# Tuning a minibinder against a Chloroflexota iron-sulfur cluster carrier protein

The starting design is a 67-residue minibinder that rests two helices against an iron-sulfur cluster carrier protein from Chloroflexota. None of these binders has been made or assayed; structures and binding effects alike are predictions.

Target sequence: MVEHTQRARLDYVNTVFVVGSGKGGVGKSTVSVNLAVALAQRGASVGLLDGDAYGPSIPLMLGVRKRAASQGTGAVLPLAERKEIAPEKKLQPLLRYGVKVMSVGFFIGEEQAVAPMPDVLGLLIRQLLYSVNWGELDYLIIDLPPGTSEPQATLCREVQLDGAVLVTTPQDIARIDTSKALTMFKNGNVPVLGVIQNMDGFMCPHCGERVEIFPQSREARVQLDDLPLLGRIPLDPSAAAYSDKGYPAVVSMPESPVAQALVDAAEQVAASAARLKRVSAADEKEKGDTEEKAQTEDERED

Starting binder: MSEKERMEILEFVLHGTLYEEAKRASGKPPDVEVELRKEGDSWYLYAWVNGKPPERYTLEEAIERSR

The predicted pose of the binder on its target:
């Protein structure tokens, strides 16, 4: 049973969306970081909540360390120091490339790859929506753990989300897992803004051409529910190297095809979110008008 | 991840849960404290809300309370 009547709206943010994937290894966190930075480069106030404890760390990709992230009295603290922070004193997010950043990784031991239990992770992600001084945001991006387990379900159940972006690759094997993620969002009444297809082509370092790695027929499989294709992001080894050093592609290689694809994808995400809000508002007005008209007609039929 | 580490995460989560519930109930900022204690070989969370006697939680009780 879905408890929609208890789903909370985040009053401090205009558009909150999640970035999900059916499985790990699709580059979801890299896409999330670059979407956030690209939106901030356009002048938006942007928050990024990293909910993925296992993948390439979003703090690493943004050039921050868990302990070096402390700024002022409300800086993010290691797990051992949490006891002194009360919720009314809210955690301060890190500010990097114009993006306010918080990560579940700040709560996990520095050198451990072991994630908390799925239900504990879900509770932590939820709590960070309320216990961080996000300020007023145009966008809050929540980078989900991969898959369709308890953390993802908890968020869909507890929070009124404006949409979800699915990150996948052209490979057919990811198709089944992508369908599970899509089903999860549909069952949670979370609109799917569209799909970003990552690792779609390879940027040849010698000739600069984009080489197709996978046949175009696999692109049609990503369109299974008439979902918009928000972007096709090529694989670029230089972009990956910069990202590992804390320089996202939209910062380090702004003129590259990979960065331009990520900027275009961010614009498509924003446009999709705005479009869905207009459609939802129109549908609610039409429903209200229909109900009012039906009531009036019933009264006239004496 | 050890039981202690999981309980440290839940210390933060439980504090926030109890704070928001008490604030909603009274309409004013409550006084909430949560403390992680080891008793024998097991870890527990103790929570005080507005000076009332503390409640004690195991790992599973804290998870359930925080849902």
């Amino acid at each position: 049973m879905v408890e929609h009547t208890q789903r909370a709206r985040l009053d401090y943010v205009n558009t909150v969306f999640v970035v999900g994937s059916g499985k790990g290894g699709v580059g979801k966190s890299t896409v999330s970081v670059n979407l956030a930075v690209a939106l901030a480069q356009r002048g938006a106030s942007v928050g990024l909540l990293d909910g993925d404890a296992y993948g390439p760390s979003i703090p690493l990709m943004l050039g921050v360390r868990k302990r070096a992230a402390s700024q002022g009295t409300g800086a993010v603290l290691p797990l051992a120091e949490r006891k002194e922070i009360a919720p009314e004193k809210k955690l301060q997010p890190l500010l990097r490339y114009g993006v306010k950043v918080m990560s579940v990784g700040f709560f996990i031991g520095e050198e451990q790859a072991v994630a908390p239990m799925p239900d504990v992770l879900g509770l932590l992600i939820r709590q960070l929506l309320y216990s961080v001084n996000w300020g007023e945001l145009d966008y809050l991006i929540i980078d989900l753990p991969p898959g369709t387990s308890e953390p993802q379900a908890t968020l869909c159940r507890e929070v009124q989300l404006d949409g979800a972006v699915l990150v996948t690759t052209p490979q057919d094997i990811a198709r089944i897992d992508t369908s599970k993620a899509l089903t999860m969002f549909k069952n949670g009444n979370v609109p799917v803004l569209g799909v970003i297809q990552n690792m779609d082509g390879f940027m040849c370092p010698h000739c600069g051409e984009r080489v197709e790695i996978f046949p175009q027929s696999r692109e049609a499989r990503v369109q299974l529910d008439d979902l918009p294709l928000l972007g096709r992001i090529p694989l670029d080894p230089s972009a990956a190297a910069y990202s590992d050093k804390g320089y996202p592609a939209v910062v380090s290689m702004p003129e590259s095809p990979v960065a331009q694809a990520l900027v275009d994808a961010a614009e498509q995400v924003a446009a999709s979110a705005a479009r869905l809000k207009r459609v939802s508002a129109a549908d609610e007005k039409e429903k209200g008008d229909t109900e009012e008209k039906a009531q009036t007609e019933d009264e006239r039929e004496d | 991840m050890s039981e202690k580490e999981r309980m440290e995460i839940l210390e933060f989560v439980l504090h926030g849960t109890l704070y928001e519930e008490a604030k909603r109930a009274s309409g004013k900022p409550p006084d909430v404290e949560v403390e992680l204690r080891k008793e024998g070989d097991s870890w527990y969370l103790y929570a005080w809300v507005n000076g009332k006697p503390p409640e004690r939680y195991t790992l599973e009780e804290a998870i359930e309370r925080s849902r």

The binder's first helix supplies most of the interface, running from target Met117 across a hydrophobic patch around Val120, Leu123 and Leu124 to the target loop bearing Pro87. The second helix and the binder's tail lie beside target Asp119, Val120, Leu123 and Arg126. Each candidate is built on the best design so far, called the parent. Residues numbered above 67 always belong to the target.

## The middle of the first helix and its neighbours

The first candidate is p.Glu8Leu/p.Glu11Ser/p.Phe12Leu. In the parent, Glu8 touches target Leu79 and makes a backbone hydrogen bond to Arg82, Glu11 meets Lys83, and Phe12 nestles among Leu91, Phe107, Leu124, Gln127, Leu128 and Ser131. If the binder takes on these changes, its engagement with the target is predicted to be severely impaired. No reliable bound arrangement emerges. Leucine may underfill the space around the phenyl ring, though the other changes could contribute.

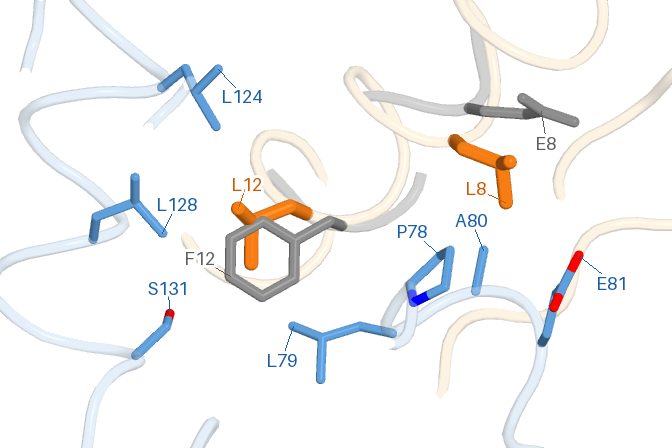
Binder changes p.Phe12Leu/p.Glu8Leu, with old side chains gray and new ones orange, near target Leu79, Leu124 and Leu128 in blue. The close-ups each come from a single predicted structure, whose polar contacts are dashed; only those that persist from model to model count as bonds in the text.

In p.Val13Ile/p.Ser66Leu, both original residues lean on target Leu123, and Ser66 also forms a backbone hydrogen bond to Arg126. Carrying this pair, the design is predicted to be a weaker binder than the parent. Its placement is uncertain, so crowding around Leu123 is only a guess at the cause.

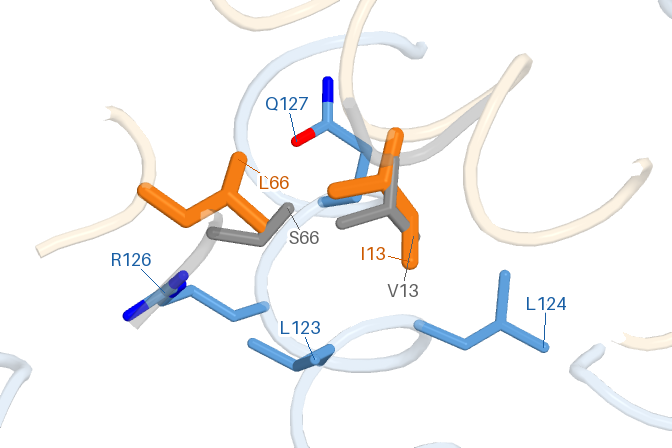
Binder changes p.Val13Ile/p.Ser66Leu beside target Leu123, Leu124, Arg126 and Gln127.

Next, p.Glu8Arg/p.Ile9Ala alters the glutamate by target Leu79 and Arg82 and the isoleucine against Val120 and Leu124. Introducing these changes decreases the computed affinity and leaves the docking unresolved. Alanine offers less hydrophobic surface, and arginine brings positive charge near target Arg82; either might be responsible.

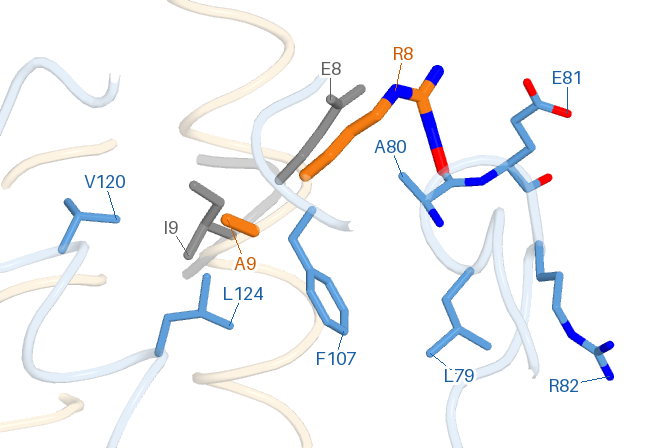
Binder changes p.Ile9Ala/p.Glu8Arg with target Leu79, Arg82, Val120 and Leu124.

Candidate p.Glu5Tyr/p.Ile9Ala/p.Phe12Ile replaces Glu5, which has no consistent partner, along with Ile9 and Phe12, which share target Leu124. In the modelling, this variant looks like a much worse binder than the parent. There is no trustworthy complex to inspect, but shrinking both hydrophobic side chains plausibly hollows out the interface.

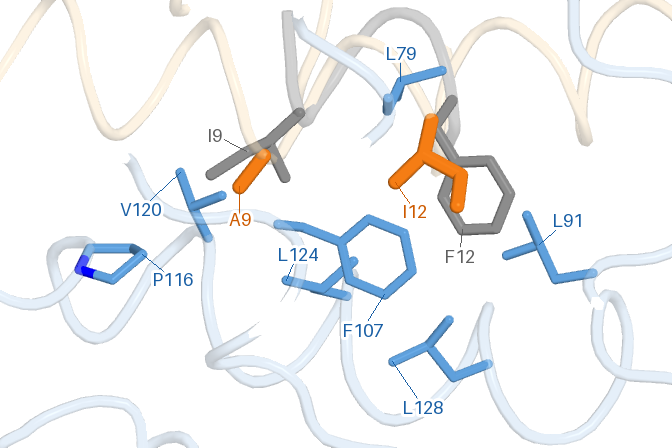
Binder changes p.Phe12Ile/p.Ile9Ala near target Leu91, Phe107, Val120 and Leu124.

With p.Phe12Met/p.Val13Ile, the changes fall on the ring beside target Phe107 and the valine on Leu123. If they are made, the binder is expected to bind worse. No dependable position is found for it. Flexible methionine may be a poor substitute for a flat, rigid ring, although its effect is not isolated.

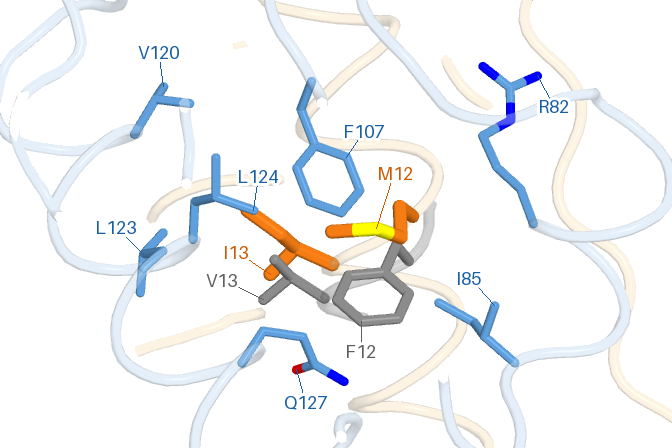
Binder changes p.Phe12Met/p.Val13Ile with target Phe107, Leu123, Leu124 and Gln127.

## Around target Met117 and Val120

The pair p.Glu8Asn/p.Ile63Leu affects Glu8, by target Leu79 and Arg82, and second-helix Ile63, which rests on Val120. If the binder takes on both, its predicted engagement is roughly preserved. Asn8 has no lasting contact, Leu63 still meets Val120, and binder Phe12 picks up target Ile85. This suggests that the Glu8 contacts are dispensable and that position 63 tolerates a similar aliphatic residue. The starting design remains the parent.

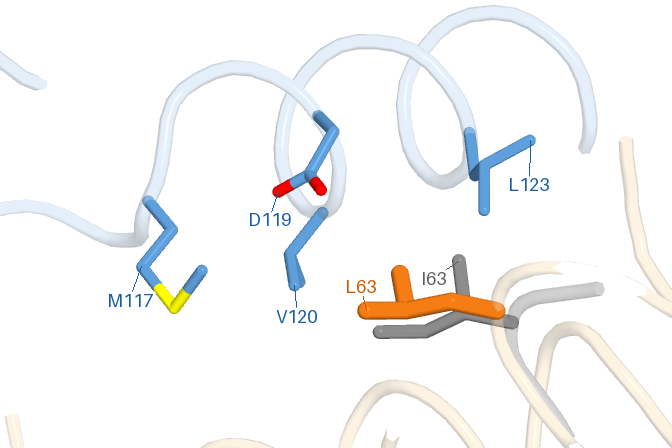
Binder change p.Ile63Leu near target Met117, Asp119, Val120 and Leu123.

Candidate p.Arg6Asn/p.Val13Ile/p.Gly16Leu spans the first helix, where Arg6 lies against target Met117, Val13 touches Leu123, and Gly16 only grazes Gln127. Carrying these changes, the design is predicted to be a far stronger binder, and it becomes the parent.

Asn6 hydrogen-bonds to the backbone of target Met117 while fitting against that residue and Val120. Ile13 reaches Leu124 as well as Leu123, and Leu16 covers Pro87 and Gln127. Elsewhere, binder Met1 gains Ala115 and Leu59 gains Met117, while Phe12 gives up Gln127 and Ser131. A short amide suits an exposed loop backbone, and replacing glycine can both steady a helix and fill a gap. Both are plausible contributors, but no single change can claim the gain.

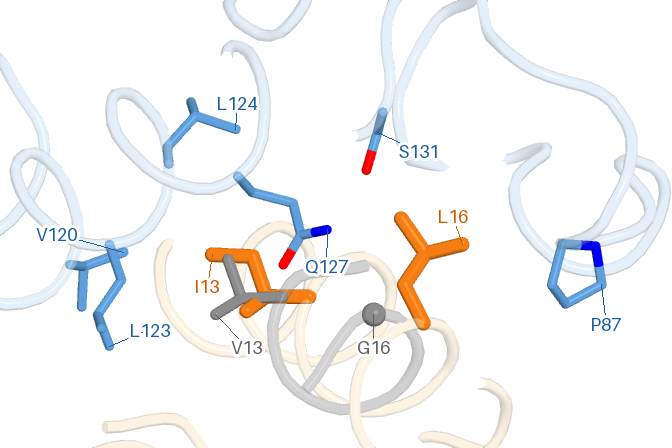
Binder changes p.Val13Ile/p.Gly16Leu with target Pro87, Leu123, Leu124 and Gln127.

On this parent comes p.Glu5Leu/p.Asn6Arg/p.Glu8Gln. Glu5 now hydrogen-bonds to target Gln112, Asn6 holds the Met117 backbone, and Glu8 just brushes Leu79. Introducing the set sharply decreases predicted affinity. Leu5 meets Ile108, Arg6 touches Met117 and Val120 without the hydrogen bond, and Gln8 has no regular partner. Binder Met1 gains Met117, but both it and Ile9 lose Pro116. Nonpolar contact apparently fails to replace the hydrogen bonds to this loop.

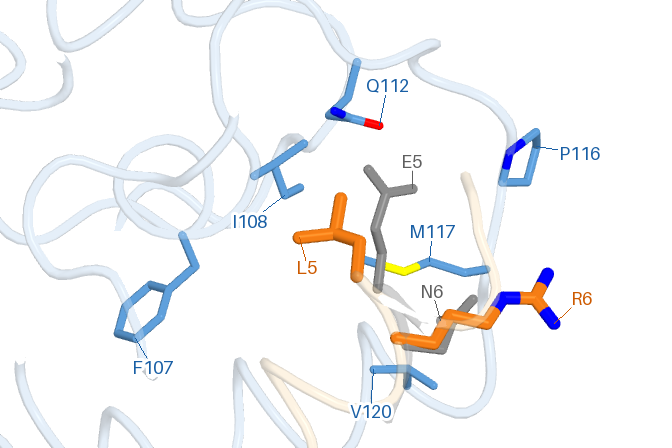
Binder changes p.Asn6Arg/p.Glu5Leu near target Ile108, Gln112, Pro116 and Met117.

## Position 59 and the face of the first helix

In p.Phe12Tyr/p.Leu59Glu, the outgoing Phe12 contacts target Arg82, Leu91, Phe107 and Leu124, and Leu59 contacts Met117. As modelled, the variant looks like a worse binder than the parent. Tyr12 keeps Phe107 and hydrogen-bonds to Ser131 but loses the other partners. Glu59 scarcely reaches Met117, while binder Ile63 adds Leu123. Added polarity at these largely hydrophobic sites probably costs more than the hydrogen bond returns.

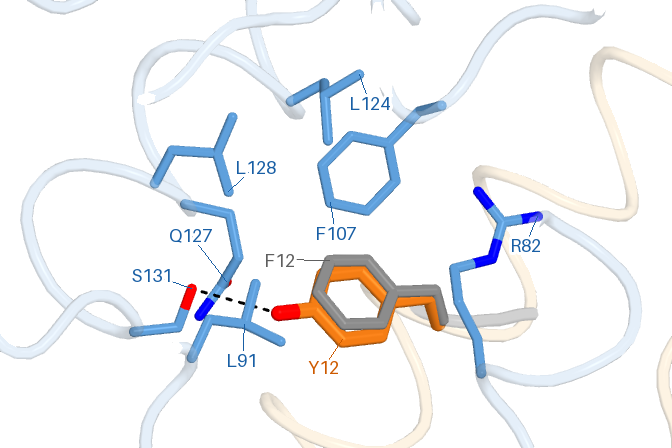
Binder change p.Phe12Tyr among target Leu91, Phe107, Leu124 and Ser131.

Candidate p.Glu5Gln/p.Leu16Phe/p.Leu59Trp replaces the hydrogen-bond partner of target Gln112, the leucine on Pro87 and Gln127, and the leucine on Met117. If these changes are made, the binder is predicted to bind worse. Gln5 only skims Gln112, and Phe16 touches Pro87 and Ser131. Trp59 covers Met117 and Val120, while binder Ile63 loses Val120. The missing hydrogen bond may matter, or the bulky rings may displace useful packing.

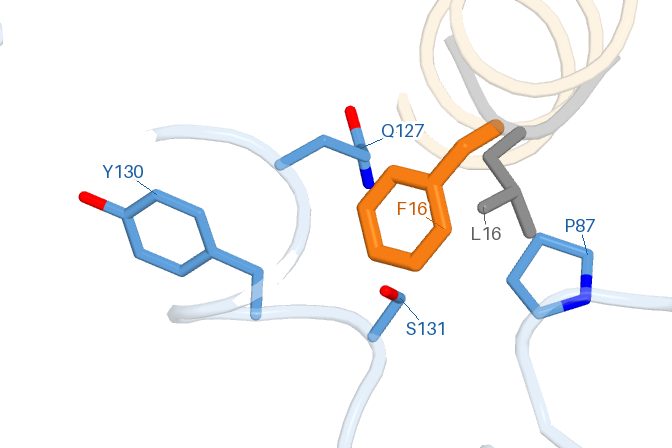
Binder change p.Leu16Phe beside target Pro87, Gln127, Tyr130 and Ser131.

Next is p.Asn6Phe/p.Glu8Asp/p.Leu59Lys. Asn6 and Leu59 both engage target Met117, whereas Glu8 hardly meets Leu79. If the binder takes on this set, its engagement is expected to be greatly impaired. The complex cannot be placed with confidence. Phenylalanine's side chain cannot hydrogen-bond as asparagine does, and lysine puts charge beside a methionine, so disruption around Met117 is a reasonable inference.

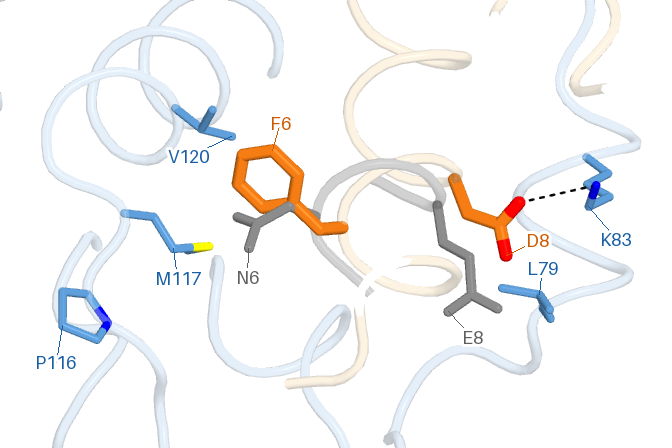
Binder changes p.Asn6Phe/p.Glu8Asp with target Leu79, Lys83, Met117 and Val120.

## The binder's tail and the interface edges

Candidate p.Asn6Ser/p.Glu11Arg/p.Arg67Phe changes Asn6 at target Met117 and Val120, Glu11 in faint contact with Lys83, and Arg67, which forms a salt bridge with Asp119. Carrying these, the design is computed to be a much weaker binder than the parent. Ser6 retains the backbone hydrogen bond without the packing, Arg11 grazes Ala80, Arg82 and Ile85, and Phe67 settles on Leu123. The binder shifts: Met1 leaves target Ile108, His15 leaves Pro87, and Tyr19 loses a hydrogen bond to Glu88. The hydrogen bond at position 6 seems insufficient to offset these losses.

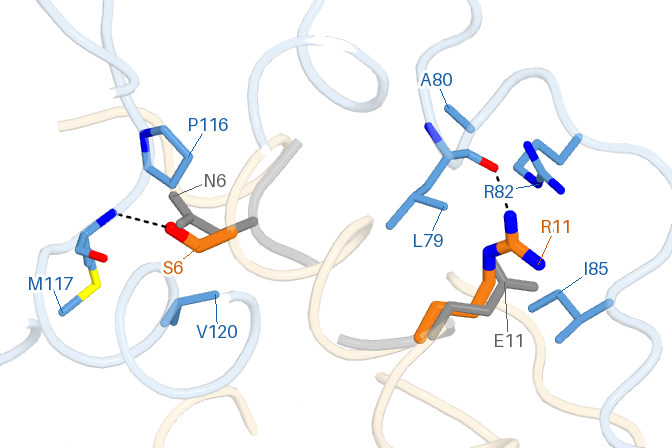
Binder changes p.Asn6Ser/p.Glu11Arg near target Arg82, Ile85, Met117 and Val120.

In p.Lys23Arg/p.Leu59Gln/p.Arg67Leu, Lys23 has no persistent target contact, Leu59 sits on Met117, and Arg67 pairs with Asp119. Introducing these changes greatly decreases modelled affinity. Arg23 stays unengaged, Gln59 still meets Met117, and Leu67 only brushes Leu123 and Arg126, while binder Ile63 gains Leu123. The lost salt bridge, shared with the previous candidate, is the leading suspect, though it is not tested alone.

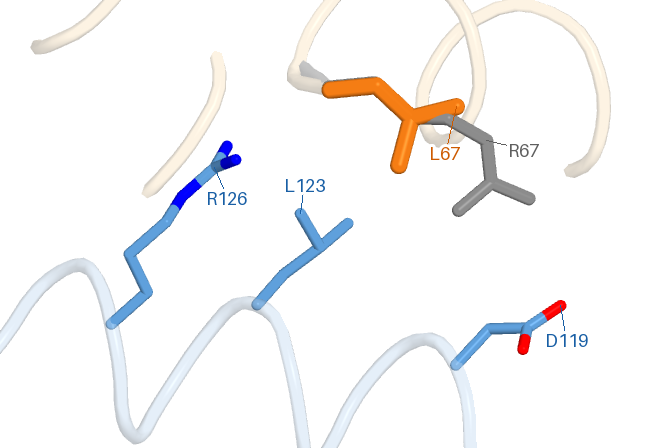
Binder change p.Arg67Leu beside target Asp119, Leu123 and Arg126.

The pair p.Leu16Ile/p.Ser66Leu replaces the leucine on target Pro87 and Gln127 and the serine at Leu123 and Arg126. In the prediction, this variant looks like a better binder than the parent, and it is carried forward. Ile16 keeps only Pro87, while Leu66 preserves the Leu123 contact and the backbone hydrogen bond to Arg126. No new partner explains the gain, although leucine may cover Leu123 better than serine does.

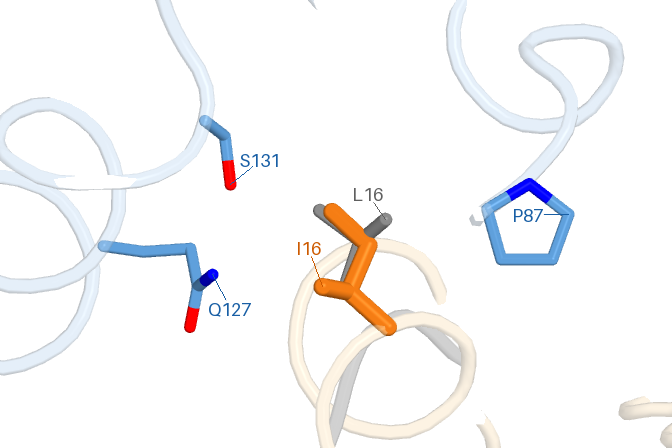
Binder change p.Leu16Ile with target Pro87, Gln127 and Ser131.

## The whole interface

The best design carries p.Arg6Asn/p.Val13Ile/p.Gly16Ile/p.Ser66Leu and is predicted to bind far better than the start, with a confidently modelled interface. It includes p.Val13Ile/p.Ser66Leu, a pair that fares worse on the starting design, so their value may depend on the surrounding residues.

Final binder: MSEKENMEILEFILHITLYEEAKRASGKPPDVEVELRKEGDSWYLYAWVNGKPPERYTLEEAIERLR

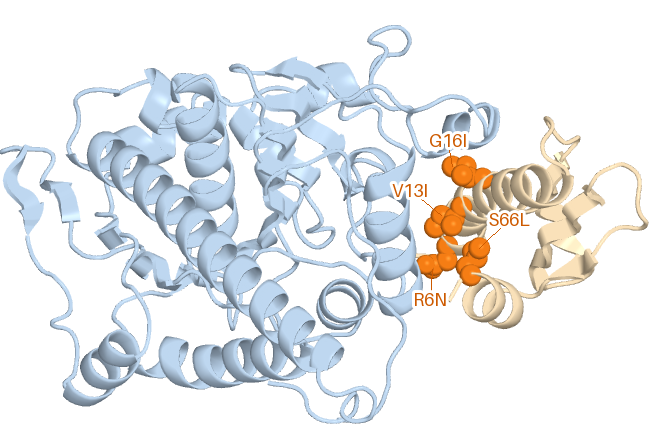
The final complex, with the target pale blue, the binder pale orange, and side chains that differ from the start as orange spheres.

The predictions favor a hydrophobic centre: Phe12 against target Phe107 and Leu124, with aliphatic residues at binder positions 9, 10, 13, 63 and 66 covering Val120, Leu123 and Leu124. On one flank, Ile16 joins His15 and Tyr19 at target Pro87. On the other, Leu59 meets target Met117 and Met1 lies along the same loop. The favored polar anchors are Glu5 to target Gln112, Asn6 to the Met117 backbone, and Arg67 to Asp119, while position 8 appears less demanding.

Because every candidate combines changes, the cautions are inferences. The predictions argue against trimming Ile9, replacing Phe12, exchanging Asn6 for something bulkier or smaller, putting charge or extra bulk at position 59, and trading the polar anchors for hydrophobic side chains.